Q: The target is a DUF5063 domain-containing protein from Bacteroidota, possibly a single domain of it: MSVDNIAKTKDFITFVDRARNFCTFLETHQNDNYKSFISDIQKQLIELYTFARTLPDFDLPDRDIAEIDISDDDIRDLLSFTRKRLRGPFYWIVFDPTDHSDTASVCGDLVDDLGDMYKDIKTFLTGFDDADDDVKQNALWHLKWSFDNHWNDHCMNAIYAIHYFLKHAD
The starting binder is a nanobody, numbered sequentially along its chain: QVQLVESGGGLVQPGGSLRLSCAASGFTFSDYIMNWYRQVPGQGLEWVTSINTWGFPEYADSVKGRFTVSRDNPKSTVSLQMNSLKPEDTGVYYCMANGSSFGGGKHWGQGTQVTVSS

Folding the sequences together gives this model.
Amino acid sequence: MSVDNIAKTKDFITFVDRARNFCTFLETHQNDNYKSFISDIQKQLIELYTFARTLPDFDLPDRDIAEIDISDDDIRDLLSFTRKRLRGPFYWIVFDPTDHSDTASVCGDLVDDLGDMYKDIKTFLTGFDDADDDVKQNALWHLKWSFDNHWNDHCMNAIYAIHYFLKHAD
Amino acid sequence: QVQLVESGGGLVQPGGSLRLSCAASGFTFSDYIMNWYRQVPGQGLEWVTSINTWGFPEYADSVKGRFTVSRDNPKSTVSLQMNSLKPEDTGVYYCMANGSSFGGGKHWGQGTQVTVSS
């Protein structure tokens, strides 16, 4: 699917709006109330997942597109502020709960989830906002790939973890 | 082939210090959450500390303020500085790596013995 076709769809327009809101929330929000902070994150994650599920496969452009470079140090600085607002982002989870031959838990971390999602989504938004349609097309392909292969897990695990963090919040 | 090799264990008096190291190979180290676990005699496996892919640590309550985890991504190593050691800290310490998302897997080292005894 091409840029011109997807840009008109209601679900994609909504996804981009939610993606911008998620990135802006992490970049600028200063909510001091713990429960409302993690509740607002969870709500945004649920909506991101919902609309990302509607993404089609995209074509790659015919030419090579330079990799978008987002500073890991800038992301780390942003995450240090997010971490201070949390009461312990660590949780236990299994990789595949349907694989009954592997019942061992692994370490999950909400700060890790949010950072990995932010990097992938911010990378997409940066490319999609470029005036060059080939850059936009490349960003769309990488958005679908990164959802299917990376941040869908982070998103779902973060939703799960926040559900339990809310249960134990005063 | 994935390999995690712990080192730095030994015998130490109460109040002493040890530094454990874990050398990793066979996977993209920077994509893995690194963990320390310990097997205490007569008890199950206990989580001690983790450090995520962004370098943020978390600690079990029993070790907060005494233990410090760090990672060196260029050298593919994770370290555990253990200060103010107590007899309760005696056990086999294991390095464990888990992918930060699905498909990364879960890898264990063979362990290194730490004994805190007067």
Where do they meet?

A: The nanobody's CDR2 lies against target helices carrying L79, R83 and D112, while its framework and CDR3 cover neighbouring strands around target W92 and V106. All structures and outcomes here are computed predictions, plausible but untested by experiment.

Q: What does P57→M do in CDR2?

A: Predicted affinity is far lower, and no reliable pose emerges. The proline's backbone hydrogen-bonds to target R83, and its rigid ring may hold the loop in shape.

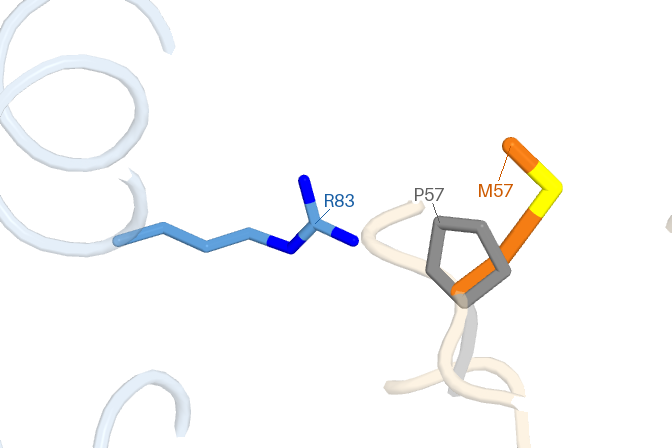
P57→M near target R83, with the old side chain gray, the new one orange and target residues blue. Throughout, dashed lines are the polar contacts of just the one model drawn; the text follows the consensus of the predictions, so the two can differ.

Q: And K106→L, in CDR3?

A: Computed binding goes down sharply. The lysine rests against target V106, but with leucine the complex becomes uncertain. That greasy contact alone doesn't explain the loss; lysine's charge or reach may matter.

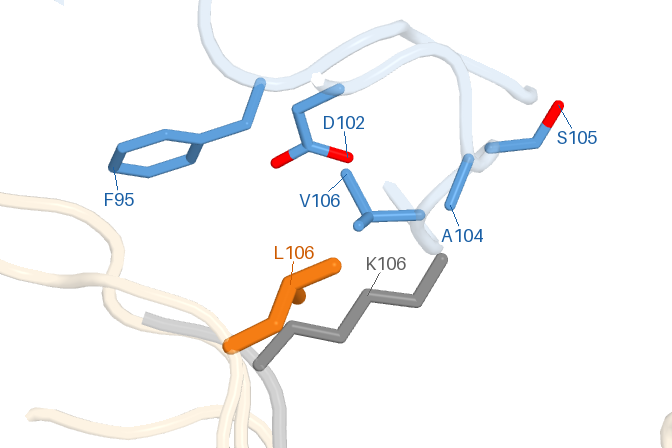
K106→L with target F95, D102 and V106.

Q: What about its neighbour, G105→R?

A: This candidate is inferior by the score. Either residue only grazes target F95, but binder I33 loses target C107 and binder F102 loses F95. Replacing a flexible glycine may shift the loop.

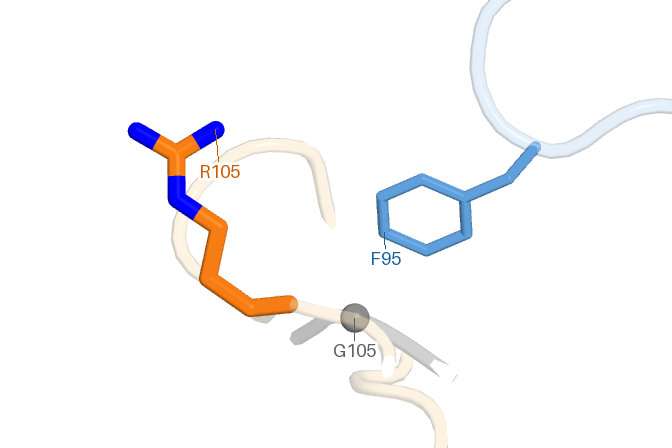
G105→R beside target F95.

Q: How does F56→I fare in CDR2?

A: It is predicted to diminish binding greatly, leaving no dependable pose. The phenylalanine lies against target R76, L79, S80, R83 and V111. A smaller, branched side chain probably cannot cover that patch.

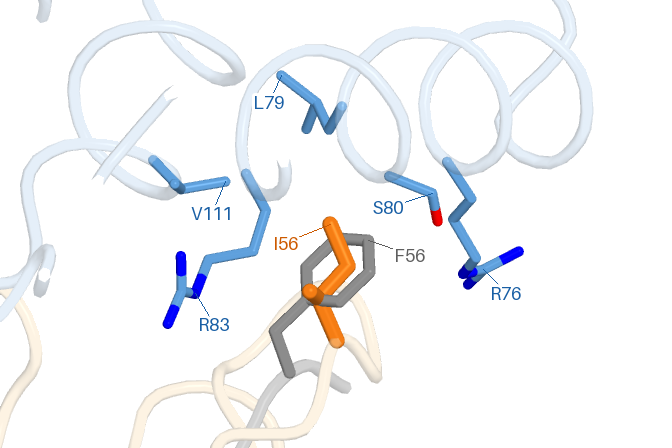
F56→I among target R76, L79, R83 and V111.

Q: And N52→R in the same loop?

A: Predicted affinity decreases steeply, and the binder's placement is unclear. Asparagine hydrogen-bonds to target D109 and nestles against D112. Arginine complements their charge but may be too long to fit.

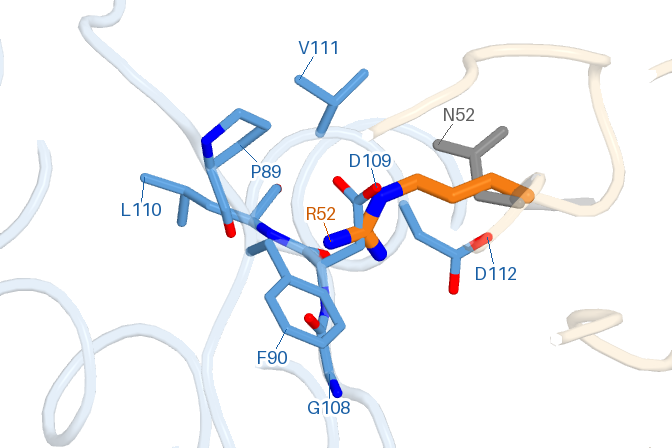
N52→R, laid onto the earlier pose, near target D109 and D112.

Q: What happens with W54→H, also in CDR2?

A: It is far inferior by the score and yields no trustworthy pose. Tryptophan spans target D72, I75, L79, D112 and G115, hydrogen-bonding to D116 and, through its backbone, R76. Histidine likely fills too little of this space.

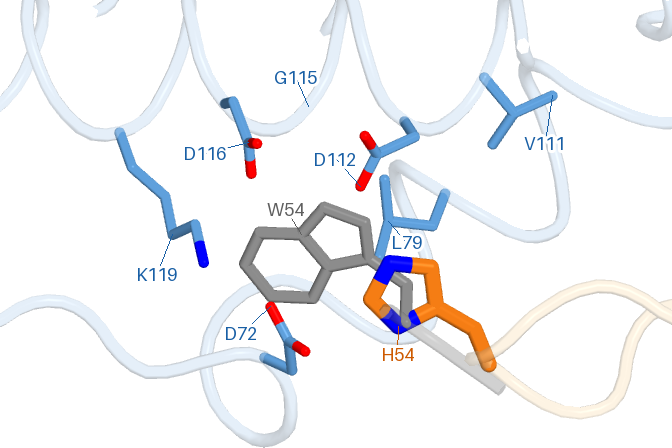
W54→H with target D72, L79, D112 and D116.

Q: What does G99→A do in CDR3?

A: Predicted affinity is essentially unchanged. Alanine, like glycine, just brushes target F95. Binder S100 gains a hydrogen bond to target D112 without evident benefit, so the glycine stays.

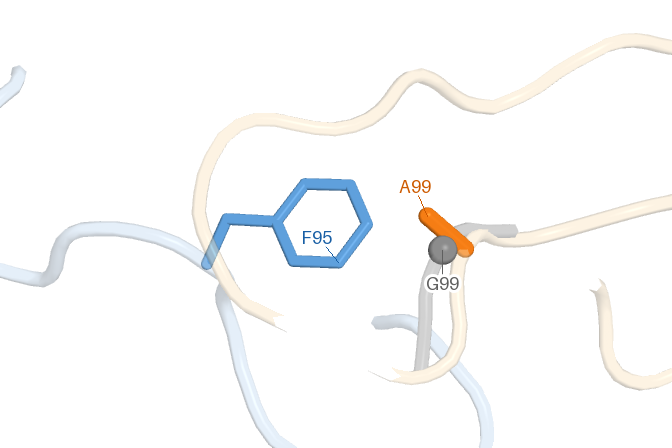
G99→A beside target F95.

Q: What about W54→E?

A: Computed binding goes down heavily, with no convincing pose. Glutamate gives up tryptophan's broad surface and would put negative charge near target D112 and D116, both plausible costs.

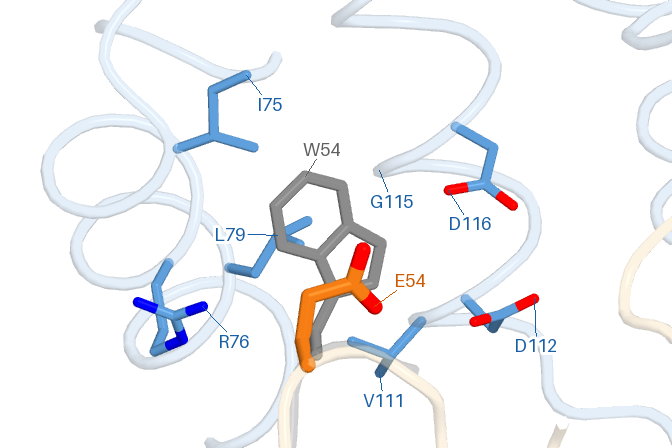
W54→E, laid onto the earlier pose, near target L79, D112 and D116.

Q: How does S100→F fare in CDR3?

A: Predicted affinity increases, and this becomes the working design. Serine only skims target D112, D116 and H154, whereas phenylalanine settles against I93, F95, V106 and H154, probably burying hydrophobic surface. The loop's other contacts shift too: binder S101 meets target H150, and binder F102 trades target F95 and D153 for W145 and a backbone hydrogen bond with N149.

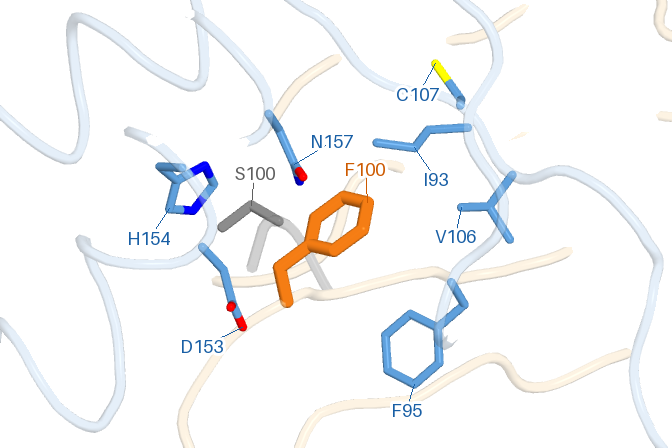
S100→F with target I93, F95, V106 and H154, the old binder laid onto the new pose.

Q: With F100 in place, what does N98→K do in that loop?

A: Predicted affinity is lower. Lysine touches target F95 and V106 but drops asparagine's hydrogen bond to the C107 backbone. Binder F100 loses target I93 and F95, and binder I33 loses C107. A new hydrogen bond from binder S101 to target D153 apparently cannot compensate.

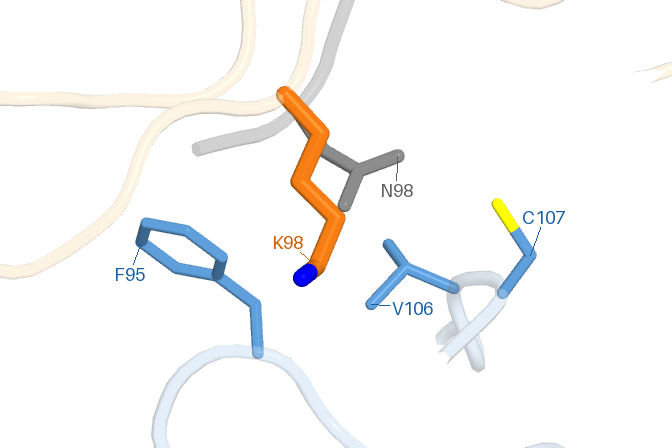
N98→K with target F95, V106 and C107.

Q: And I33→Y, in CDR1?

A: It is predicted to boost binding and joins F100 in the working design. Isoleucine touches target C107 and D112; tyrosine also covers G108 and D109, hydrogen-bonding to D112 and the D109 backbone. Binder S50 now reaches C107 too. A flat ring with a polar tip seems to suit this stretch, even though binder E58 loses its salt bridge with target R83.

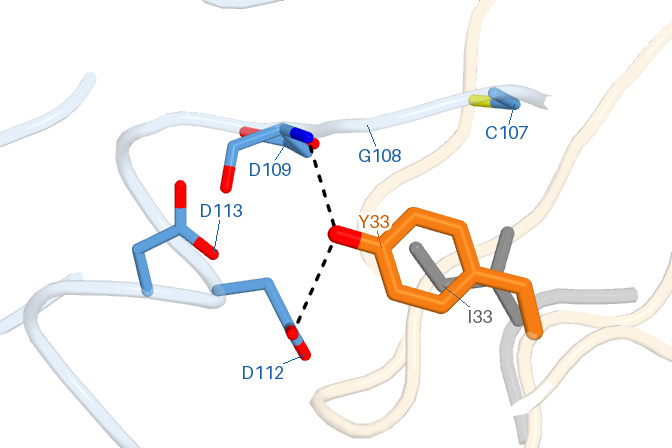
I33→Y with target C107, G108, D109 and D112.

Q: What about W54→Y on that background?

A: Computed binding goes down. Tyrosine keeps much of tryptophan's contact and adds hydrogen bonds to the backbone of target G115 and D116, but no longer reaches D72 or K119. Taken with histidine and glutamate, this suggests that broad coverage matters more here than extra hydrogen bonds.

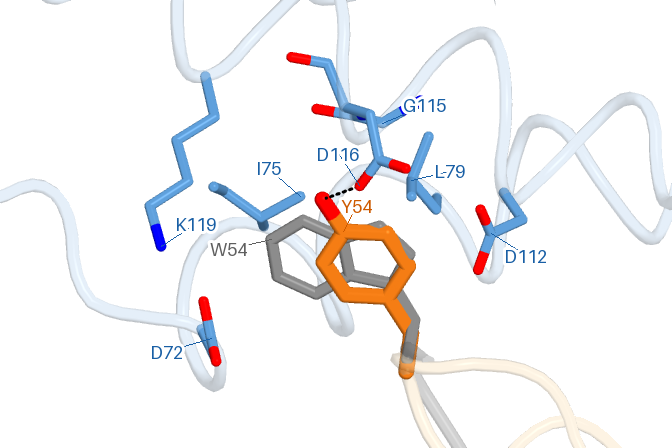
W54→Y with target D72, G115, D116 and K119.

Q: How does Y33→R compare?

A: Predicted affinity is much lower. Arginine forms a salt bridge with target D109 and a hydrogen bond to the C107 backbone, but gives up G108 and D112. Binder S50 and F100 also lose C107, and F100 loses G108. Charge pairing seems a poor substitute for the ring's fit.

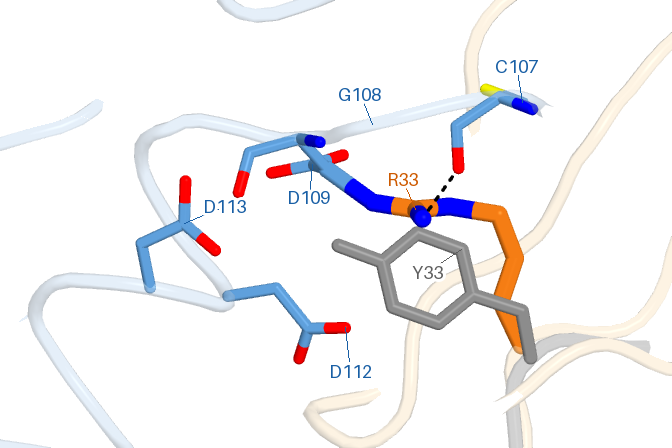
Y33→R with target C107, G108, D109 and D112.

Q: And F100→R?

A: This replacement is far inferior by the score. In the working design, phenylalanine contacts target I93, F95, V106, C107, G108 and H154; arginine keeps only H154. Like serine, it leaves the hydrophobic residues uncovered, which probably explains the drop.

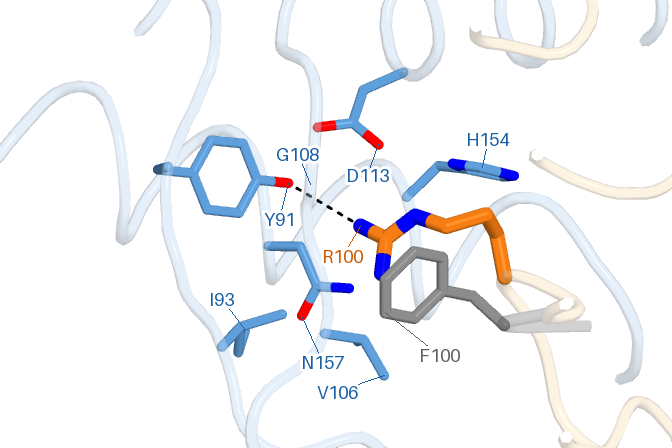
F100→R with target I93, V106, G108 and H154.

Q: What does N98→H do?

A: Predicted affinity is higher, and the working design takes it up. Histidine keeps the contact with target V106 and the hydrogen bond to the C107 backbone, which lysine lacks, while also lying against C107. That combination likely outweighs the loss of binder Y33's hydrogen bond to target D112 and binder F100's contact with C107.

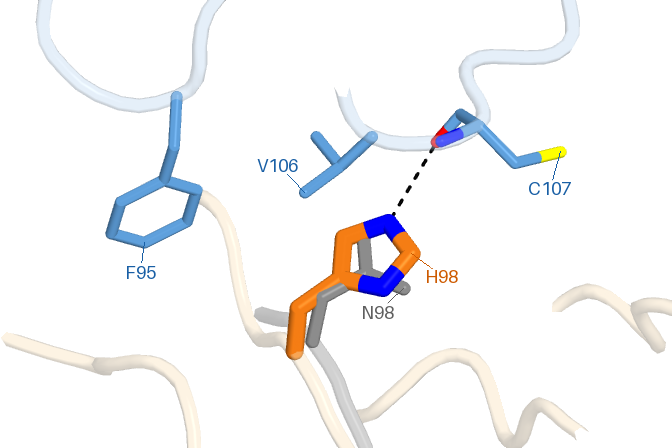
N98→H with target F95, V106 and C107.

Q: Which design comes out best overall?

A: The one carrying I33→Y + N98→H + S100→F, with a confidently modelled interface and far higher predicted affinity than the start: QVQLVESGGGLVQPGGSLRLSCAASGFTFSDYYMNWYRQVPGQGLEWVTSINTWGFPEYADSVKGRFTVSRDNPKSTVSLQMNSLKPEDTGVYYCMAHGFSFGGGKHWGQGTQVTVSS

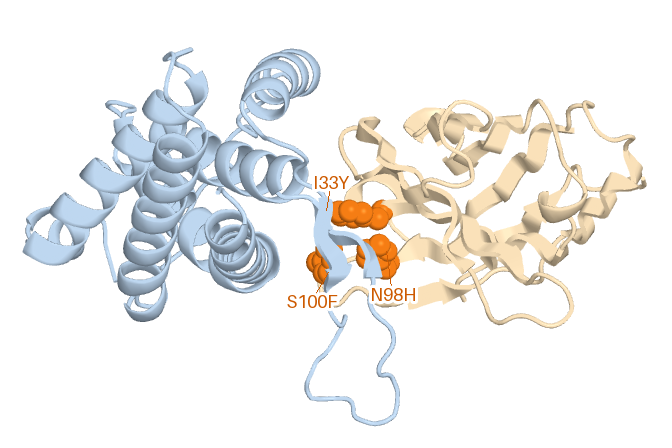
The whole final complex, target pale blue and binder pale orange, with side chains that differ from the start as orange spheres.

Q: What does this target want from a binder?

A: The predictions favor aromatic side chains matched to each patch: binder W54 and F56 against the helices around target L79, binder F100 over target I93, F95 and V106, and binder Y33 along target C107 to D112. At binder position 98, they favor a compact ring that can hydrogen-bond to the target's C107 backbone.

They also favor retaining binder N52, P57, G105 and K106, though each has only one alternative for comparison. Binder W47, over target F90 and W92, and binder T53, S101 and F102 also contribute contacts but are never varied.

What they disfavor is shrinking binder W54 or F56, or introducing long, positively charged side chains at binder positions 33, 52, 98, 100 and 105. Although the site is rich in aspartates, close fit appears to count for more than opposite charge.